# Redesigning an antibody Fv against a Fusobacterium DUF5348 protein

Our target is a DUF5348 domain-containing protein from Fusobacterium.

Target sequence: MKKEGVIFFNENLKRYDIGFTTEDNEENYGGLHAGEIFKWWNSESWKWESVRIEYNSDNDTWYLIGENNVKYPVWENMLVRI

Starting Fv, numbered sequentially along each chain: VH: QVQLQESGPGLVKPSETLSLTCTVSGGSKRINIYLFGWIRQPPGKGLEWIGSIIASTITTYNPSLKSRVTISVDTSKNQFSLKMNSMTAADTAVYYCARDNNADRLPLYSFFDTGFAYWGQGTLVTVSS VL: QSALTQPPSVSGAPGQRVAISCTGSSANIGAGNYVHWYQQLPRTAPKLLIYGNSYRPSGVPDRFSGSQSGTSASLVITGLQPEDEADYFCQSLDISLRGAVFGTGTKVTVL

In silico complex, binder last:
């Protein structure tokens, strides 16, 4: 079953993570790793779109790869489904 | 236990701007995960959805009101707000803020395909000439 | 224009069954979007009664049930009680509006 949550940067893990809420309890995915695939809500197209998260060690940046290898930045509070 | 409370003026002059704030208390501090909405009800009439916000920045508005409505969130204060310009007598209504419950979200559809599980008590706004 | 259609009123005697229809379009209920139901007692805020077509929040009696088919939905109250006298509203997502649409409301009268 898929879970819906929000992207945040986890300072303890030094990587992006997904925050969930269950009956007033907060729960984390536990840190996203390069190569992981999930969906994000694209509010312009108004649909779920698939992306893969990746890390560029040359400049210490995380980014997303969408369809046709289009790159996107990662940003706080992206709505995601994994 | 989550509670929502509307605050703002109960009386607004015609042509002026209504500003309401909904304060969220209790529940999770991770408020960006929830869908928040403003709904109004003219006396003796039905419910009209004004607009919704999620993730602090993703807004949708009733097209009949869109040109004069802004909804925003202040996460540091656990508040979200409604601003409605150019008020007229037809805007006299009880204004409700509401939030969904993400446990009630069924995972096959969008964030907006959800019900409003929690409601404020409502605040009457009268537009007087 | 952007409202789900409900009958203005229905009535029944205590213990009887009443049904409230909610009719939408291909842009909302007919798109496969969920239907939610609210009960509004006099001078109170609406209360979520049914979500996701047929699920009951904790504390809602099982004599309330919901269903959906095609472009329409139905709320059924069995074993009607005096405290069920209230206004009832359906709500769905409308994909052309990218937002919520409420029904016109139904007043339930207990005879």
């Amino acid at each position: 079953m898929k879970k819906e949550g929000v992207i945040f940067f986890n300072e303890n893990l030094k990587r992006y993570d997904i925050g969930f809420t269950t009956e007033d309890n907060e729960e984390n995915y536990g840190g996203l790793h390069a190569g992981e695939i999930f969906k994000w809500w694209n509010s312009e197209s108004w649909k779920w779109e698939s992306v893969r998260i990746e890390y560029n060690s040359d400049n210490d940046t995380w980014y997303l790869i969408g369809e046709n290898n289009v790159k996107y930045p990662v940003w706080e509070n992206m709505l995601v489904r994994i | 236990q989550v509670q929502l409370q509307e605050s703002g003026p109960g009386l607004v002059k015609p042509s002026e701007t209504l500003s309401l704030t909904c304060t969220v208390s209790g529940g999770s501090k991770r408020i960006n995960i929830y869908l928040f909405g403003w709904i109004r009800q003219p006396p003796g009439k039905g419910l009209e959805w004004i607009g919704s916000i999620i993730a602090s920045t993703i807004t949708t508005y009733n097209p009949s009101l869109k040109s004069r409505v802004t909804i925003s969130v202040d996460t540091s204060k656990n508040q979200f707000s409604l601003k409605m310009n150019s008020m007229t007598a037809a805007d006299t209504a009880v204004y409700y803020c509401a939030r969904d419950n993400n446990a009630d979200r069924l995972p096959l559809y969008s964030f907006f395909d959800t019900g409003f599980a929690y409601w404020g008590q409502g605040t009457l706004v009268t537009v007087s000439s | 224009q952007s409202a789900l259609t409900q009958p203005p009123s229905v009535s029944g005697a205590p213990g009887q069954r009443v049904a409230i229809s909610c009719t939408g379009s291909s842009a909302n209920i007919g798109a496969g979007n969920y239907v939610h139901w609210y009960q509004q007692l006099p001078r109170t805020a609406p209360k979520l009664l049914i979500y996701g077509n047929s699920y009951r929040p904790s504390g809602v009696p099982d004599r309330f049930s919901g269903s959906q088919s095609g472009t329409s939905a139905s709320l059924v109250i069995t074993g009607l009680q005096p405290e069920d006298e209230a206004d009832y509203f359906c709500q769905s997502l409308d994909i052309s509006l990218r937002g919520a649409v409420f029904g016109t409301g139904t007043k339930v009268t207990v005879l």

All structures and binding outcomes here are computed predictions, with no experiment behind them.

## VH I33A + VH A55S + VL R98I

With these replacements in place, the candidate is predicted to fall far below its parent sequence, the starting Fv. Originally, VH I33 rests against target G5, V6, F20 and T21, VH A55 against target N77 and L79, and VL R98 against target W46. Now no reliable pose emerges, and we cannot single out a culprit.

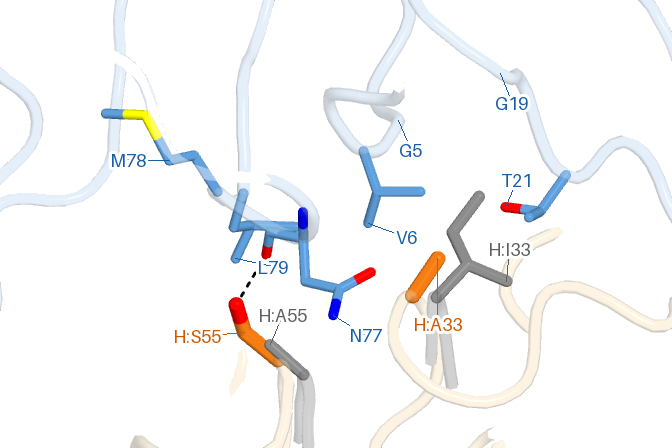
VH I33A + VH A55S near target V6, T21 and L79, with old side chains gray, new ones orange and target residues blue. Only one of the repeated predictions is pictured each time, with dashes for its possible hydrogen bonds; the text counts only contacts that most of the models share.

## VH I58N + VH F111T + VL R98Y

This candidate is expected to bind less tightly than the parent sequence. VH N58 only grazes target S43 and L79, where isoleucine packed. VH T111 hydrogen-bonds to target E4 but loses target W48, while VL Y98 keeps target W46. Shedding hydrophobic bulk plausibly costs more than the new bond repays.

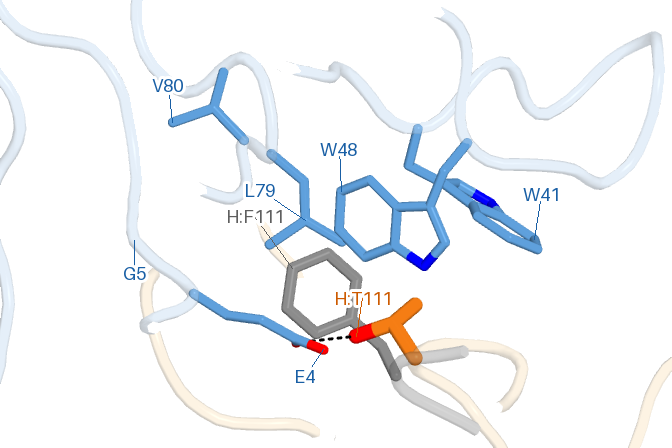
VH F111T beside target E4, W41, W48 and L79.

## VH G27T + VH N32F + VL R98D

If you make these replacements, modelled binding drops sharply. Phenylalanine cannot reproduce the side-chain hydrogen bond from VH N32 to target N77, and VL D98 reverses the charge beside target W46. Without a trustworthy pose, both remain only suspects.

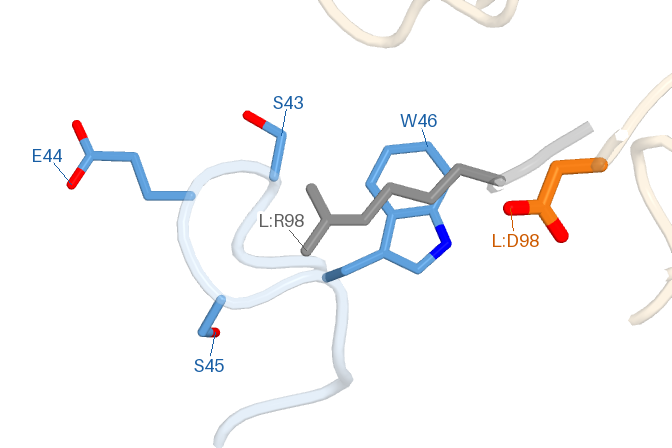
VL R98D beside target E44, S45 and W46.

## VH I33L + VH N102A + VH T114S

Predicted affinity goes up, and this becomes the parent sequence. The pose shifts: VH L33 keeps target V6 and T21, trading G5 and F20 for G19 and E26. VH A102 settles against target T21 and T22, where asparagine hardly made contact, and VH S114 has no stable partner.

Elsewhere, VH Y34 gains a hydrogen bond to target E26, while VH K29 and VH R30 each lose one. A snugger fit around target T21 may explain the gain, though no replacement is isolated.

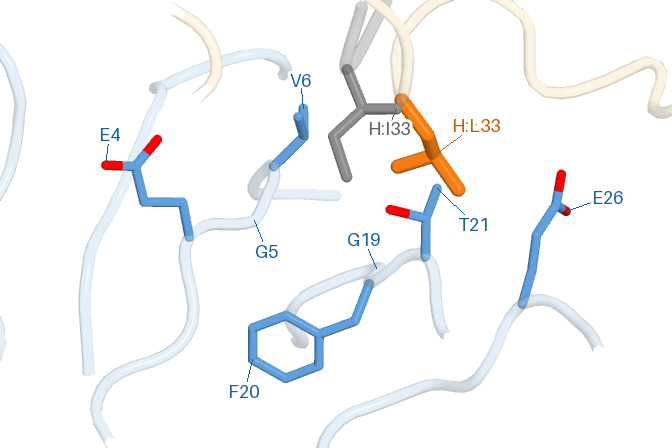
VH I33L among target V6, G19, T21 and E26.

## VH Y34H + VH S56R + VH F111Y

This variant shows reduced binding in the prediction. VH H34 loses tyrosine's hydrogen bond to target E26 and most of its contact with T21, perhaps because histidine is shorter. VH Y111 still meets target E4 and L79 but loses its backbone hydrogen bond to E4. VH R56, like serine, merely brushes target N77.

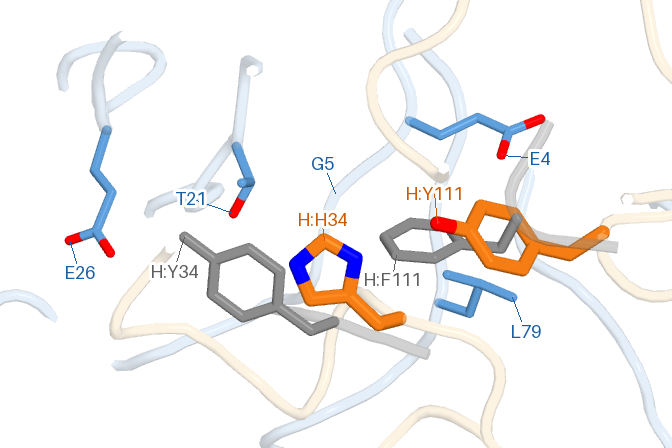
VH F111Y + VH Y34H with target E4, T21, E26 and L79.

## VH R30Y + VH L33H + VH I54N

With this trio, the modelled binder badly underperforms the parent sequence. There, VH R30 hydrogen-bonds to target N28, VH L33 covers target V6, and VH I54 covers target L79. Making two hydrophobic contacts polar could be costly, but we have no dependable pose to check.

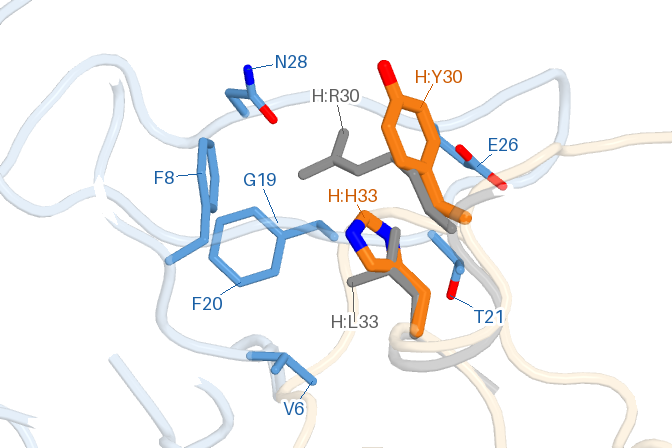
VH L33H + VH R30Y, overlaid on the earlier pose, near target V6, E26 and N28.

## VH N32W + VH L33I + VH L106K

This candidate is predicted to hold the target less tightly. VH W32 gives up the hydrogen bond to target N77, and VH position 106 stays out of contact. With VH I33 restored, the pose shifts: VH R30 regains earlier contacts, but VH Y34 loses its bond to target E26 and VH A102 its packing against target T21.

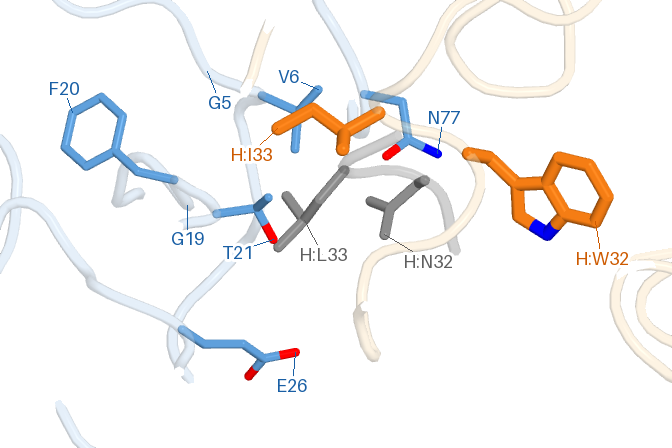
VH L33I + VH N32W near target F20, T21 and N77.

## VH A103D

Make this replacement and computed binding stays put, so we keep the parent sequence. Alanine and aspartate both just skim target E23, probably too lightly for the like charges to matter.

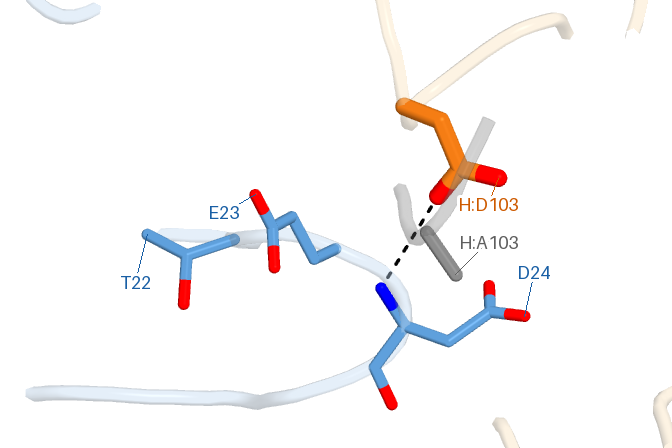
VH A103D beside target T22, E23 and D24.

## VH D104G

Predicted affinity rises, and we carry this replacement forward. Aspartate had no lasting contact, and glycine only grazes target T21, T22 and E23. VH S28 even loses a hydrogen bond to target E26, so contacts do not explain the gain. Removing negative charge near an acidic target loop may help, as may glycine's backbone freedom.

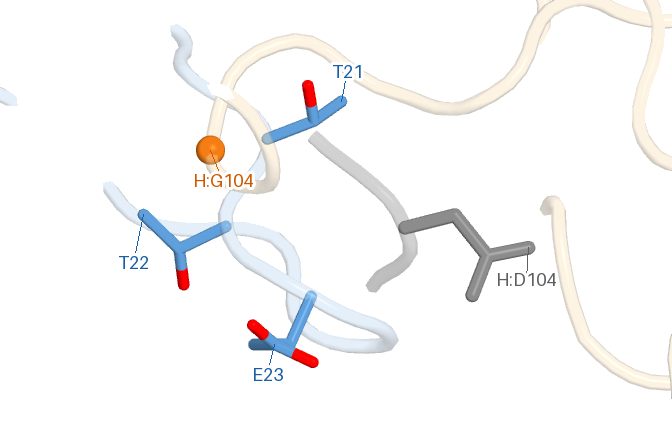
VH D104G near target T21, T22 and E23, with the old binder overlaid on the new pose.

## VH I58Y + VH S110G + VH F112D

This variant shows weaker predicted binding. VH Y58 actually adds packing against target W41, S43 and M78, plus a hydrogen bond to the target L79 backbone, while VH G110 remains peripheral. But VH D112 abandons target W41 and W46, and VH F111 loses target E4 and L79. Those losses seem to outweigh the additions.

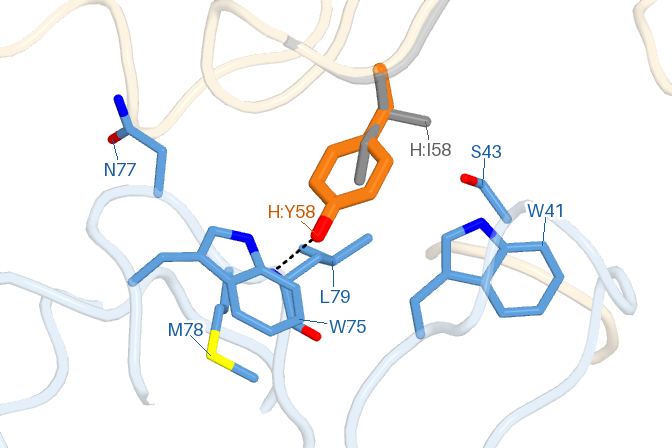
VH I58Y among target W41, S43, M78 and L79.

## VH R105K

With lysine here, the binder matches the parent sequence in the prediction, and arginine stays. Both lie against target E23, as suits two long, positive side chains.

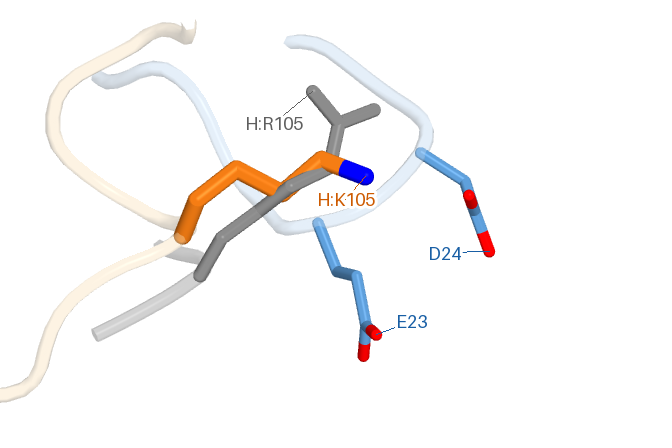
VH R105K beside target E23 and D24.

## VH I31L + VH F36W + VH F112P

This candidate is expected to bind more tightly, and becomes the parent sequence. Two CDR-H3 neighbours swap partners. VH P112 takes over target E4 and L79, while VH F111 now lies against target W41 and W46, formerly covered by VH F112. The VH S110 backbone gains a hydrogen bond to target W48, and VH S28 recovers its bond to target E26.

Proline may stiffen a useful loop shape, although VH L31 and VH W36, neither in steady contact, could contribute indirectly.

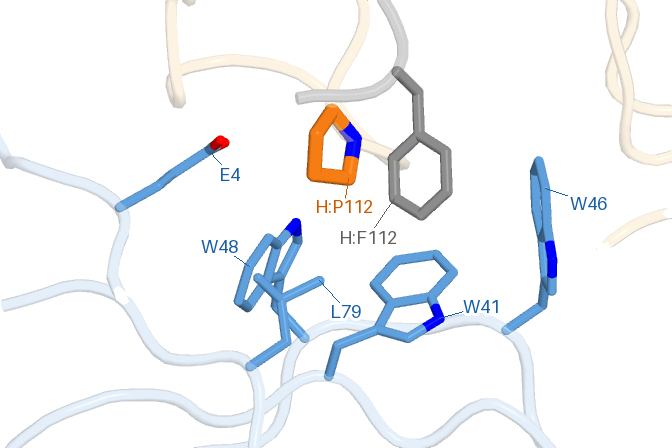
VH F112P among target E4, W41, W46 and L79.

## VH L33D + VH Y34F + VH Y109S

Make these replacements and predicted binding plunges, leaving no credible pose. VH D33 would put an acid against target V6 and E26, and VH F34 lacks the hydroxyl for bonding to that glutamate. VH Y109 bonds to target W48 and R81 through its backbone, so serine's effect is harder to infer.

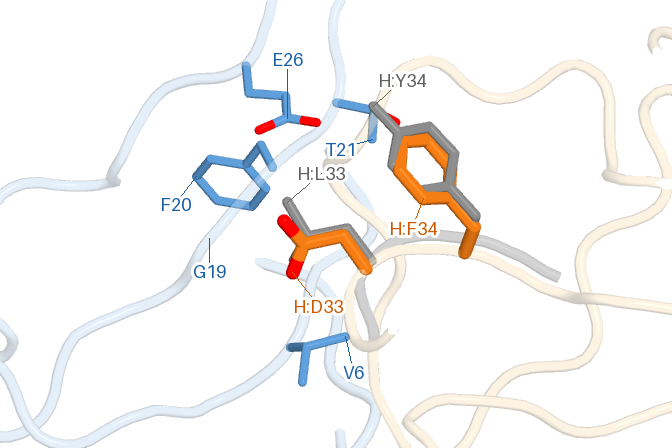
VH L33D + VH Y34F, overlaid on the earlier pose, near target V6, T21 and E26.

## VH T60D

Predicted affinity stays the same, and so does the parent sequence. Aspartate turns a glancing contact with target W46 into a hydrogen bond, but VH F111 stops packing against that tryptophan. With hydrogen bonds also reshuffled around VH S110, gains and losses apparently cancel.

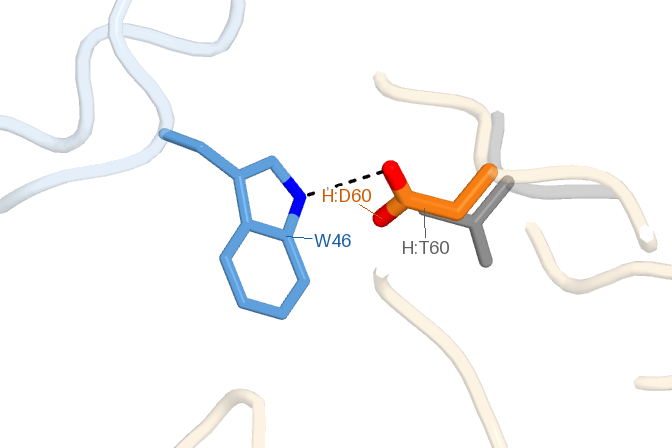
VH T60D beside target W46.

## VL R98I

On its own, this replacement shows reduced binding in the model. Both side chains lean on target W46, so the contacts offer little explanation. Arginine's reach, or its charge near target E44, may be what matters.

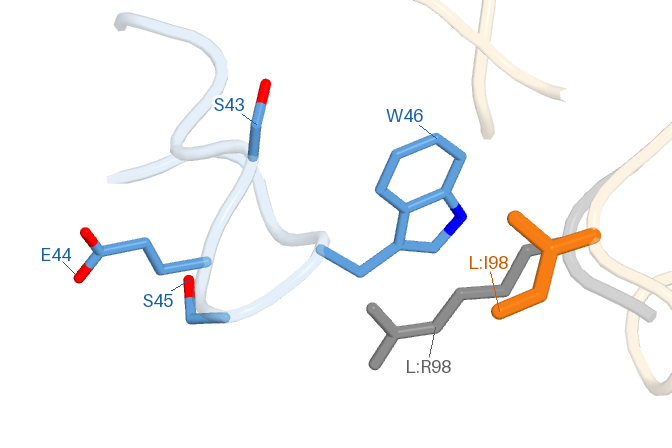
VL R98I beside target E44, S45 and W46.

## VH P107E

With glutamate here, the candidate is predicted to equal the parent sequence, which we retain. Neither residue steadily touches the target, which probably explains the tolerance.

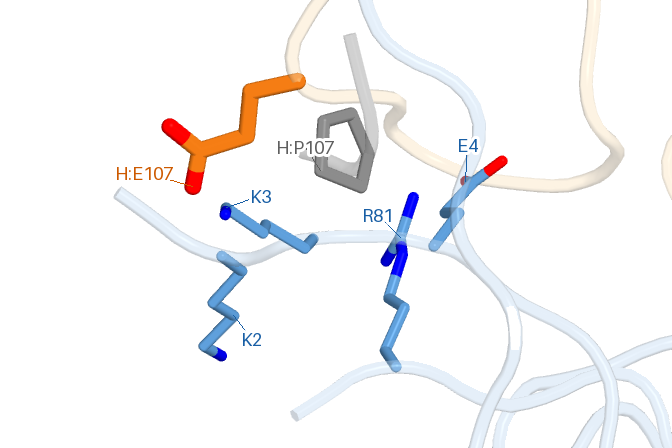
VH P107E near target K2, K3, E4 and R81.

## VH I58N

Taken alone, this replacement is expected to loosen binding. Isoleucine sits against target W41 and L79, whereas asparagine only skirts them. A polar amide seems a poor cover for this hydrophobic patch.

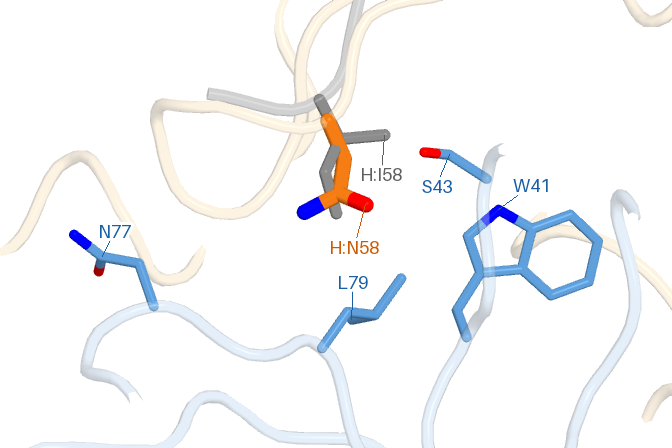
VH I58N near target W41, S43, N77 and L79.

## VH I54V

If you trim this side chain to valine, computed binding holds steady, and the parent sequence stands. Valine still reaches target L79, so the extra carbon appears dispensable.

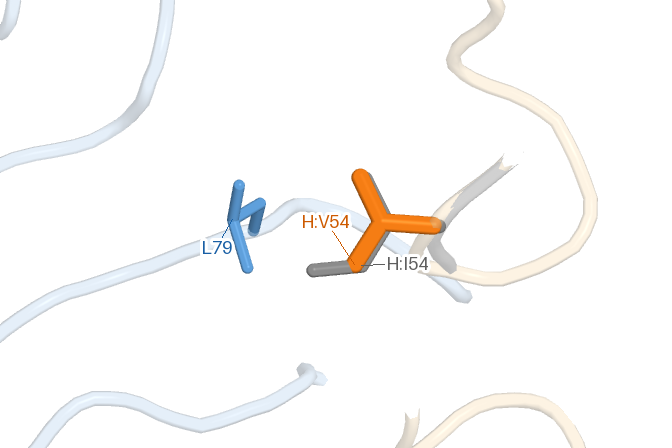
VH I54V beside target L79.

## What this target wants

The best design carries VH I31L + I33L + F36W + N102A + D104G + F112P + T114S, with VL unchanged. It is predicted to bind far better than the starting Fv, through a confidently modelled interface.

Its sequence: VH: QVQLQESGPGLVKPSETLSLTCTVSGGSKRLNLYLWGWIRQPPGKGLEWIGSIIASTITTYNPSLKSRVTISVDTSKNQFSLKMNSMTAADTAVYYCARDNAAGRLPLYSFPDSGFAYWGQGTLVTVSS VL: QSALTQPPSVSGAPGQRVAISCTGSSANIGAGNYVHWYQQLPRTAPKLLIYGNSYRPSGVPDRFSGSQSGTSASLVITGLQPEDEADYFCQSLDISLRGAVFGTGTKVTVL

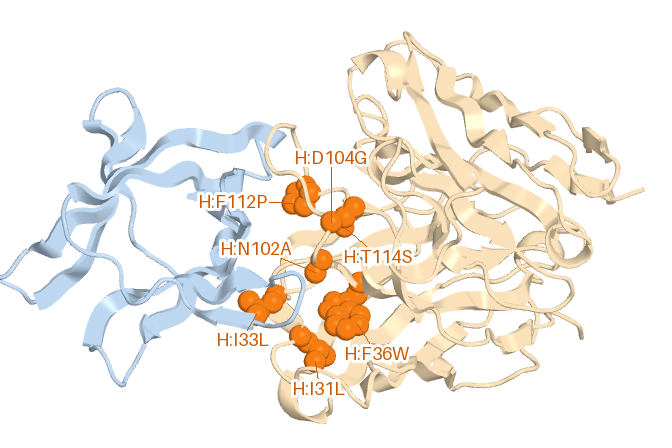
The whole final complex, with the target pale blue, the binder pale orange and side chains that differ from the start as orange spheres.

The predictions favor hydrophobic cover for target W41, W46 and L79. That means isoleucine at VH 58, isoleucine or valine at VH 54, and the pairing of VH F111 with VH P112. Beside target W46, they prefer arginine to isoleucine at VL 98.

Around target V6, T21 and E26, they favor designs with aliphatic VH L33, hydrogen-bonding VH Y34 and small VH A102, flanked by polar VH R30 and VH N32 bonding to target N28 and N77. Those preferences, like those at VH 111 and 112, rest on combined replacements. Only glycine at VH 104, near the target's acidic loop, shows a predicted gain by itself.

Above all, the predictions argue against making the hydrophobic contacts polar or charged, or giving up the hydrogen bonds from VH N32 and VH Y34.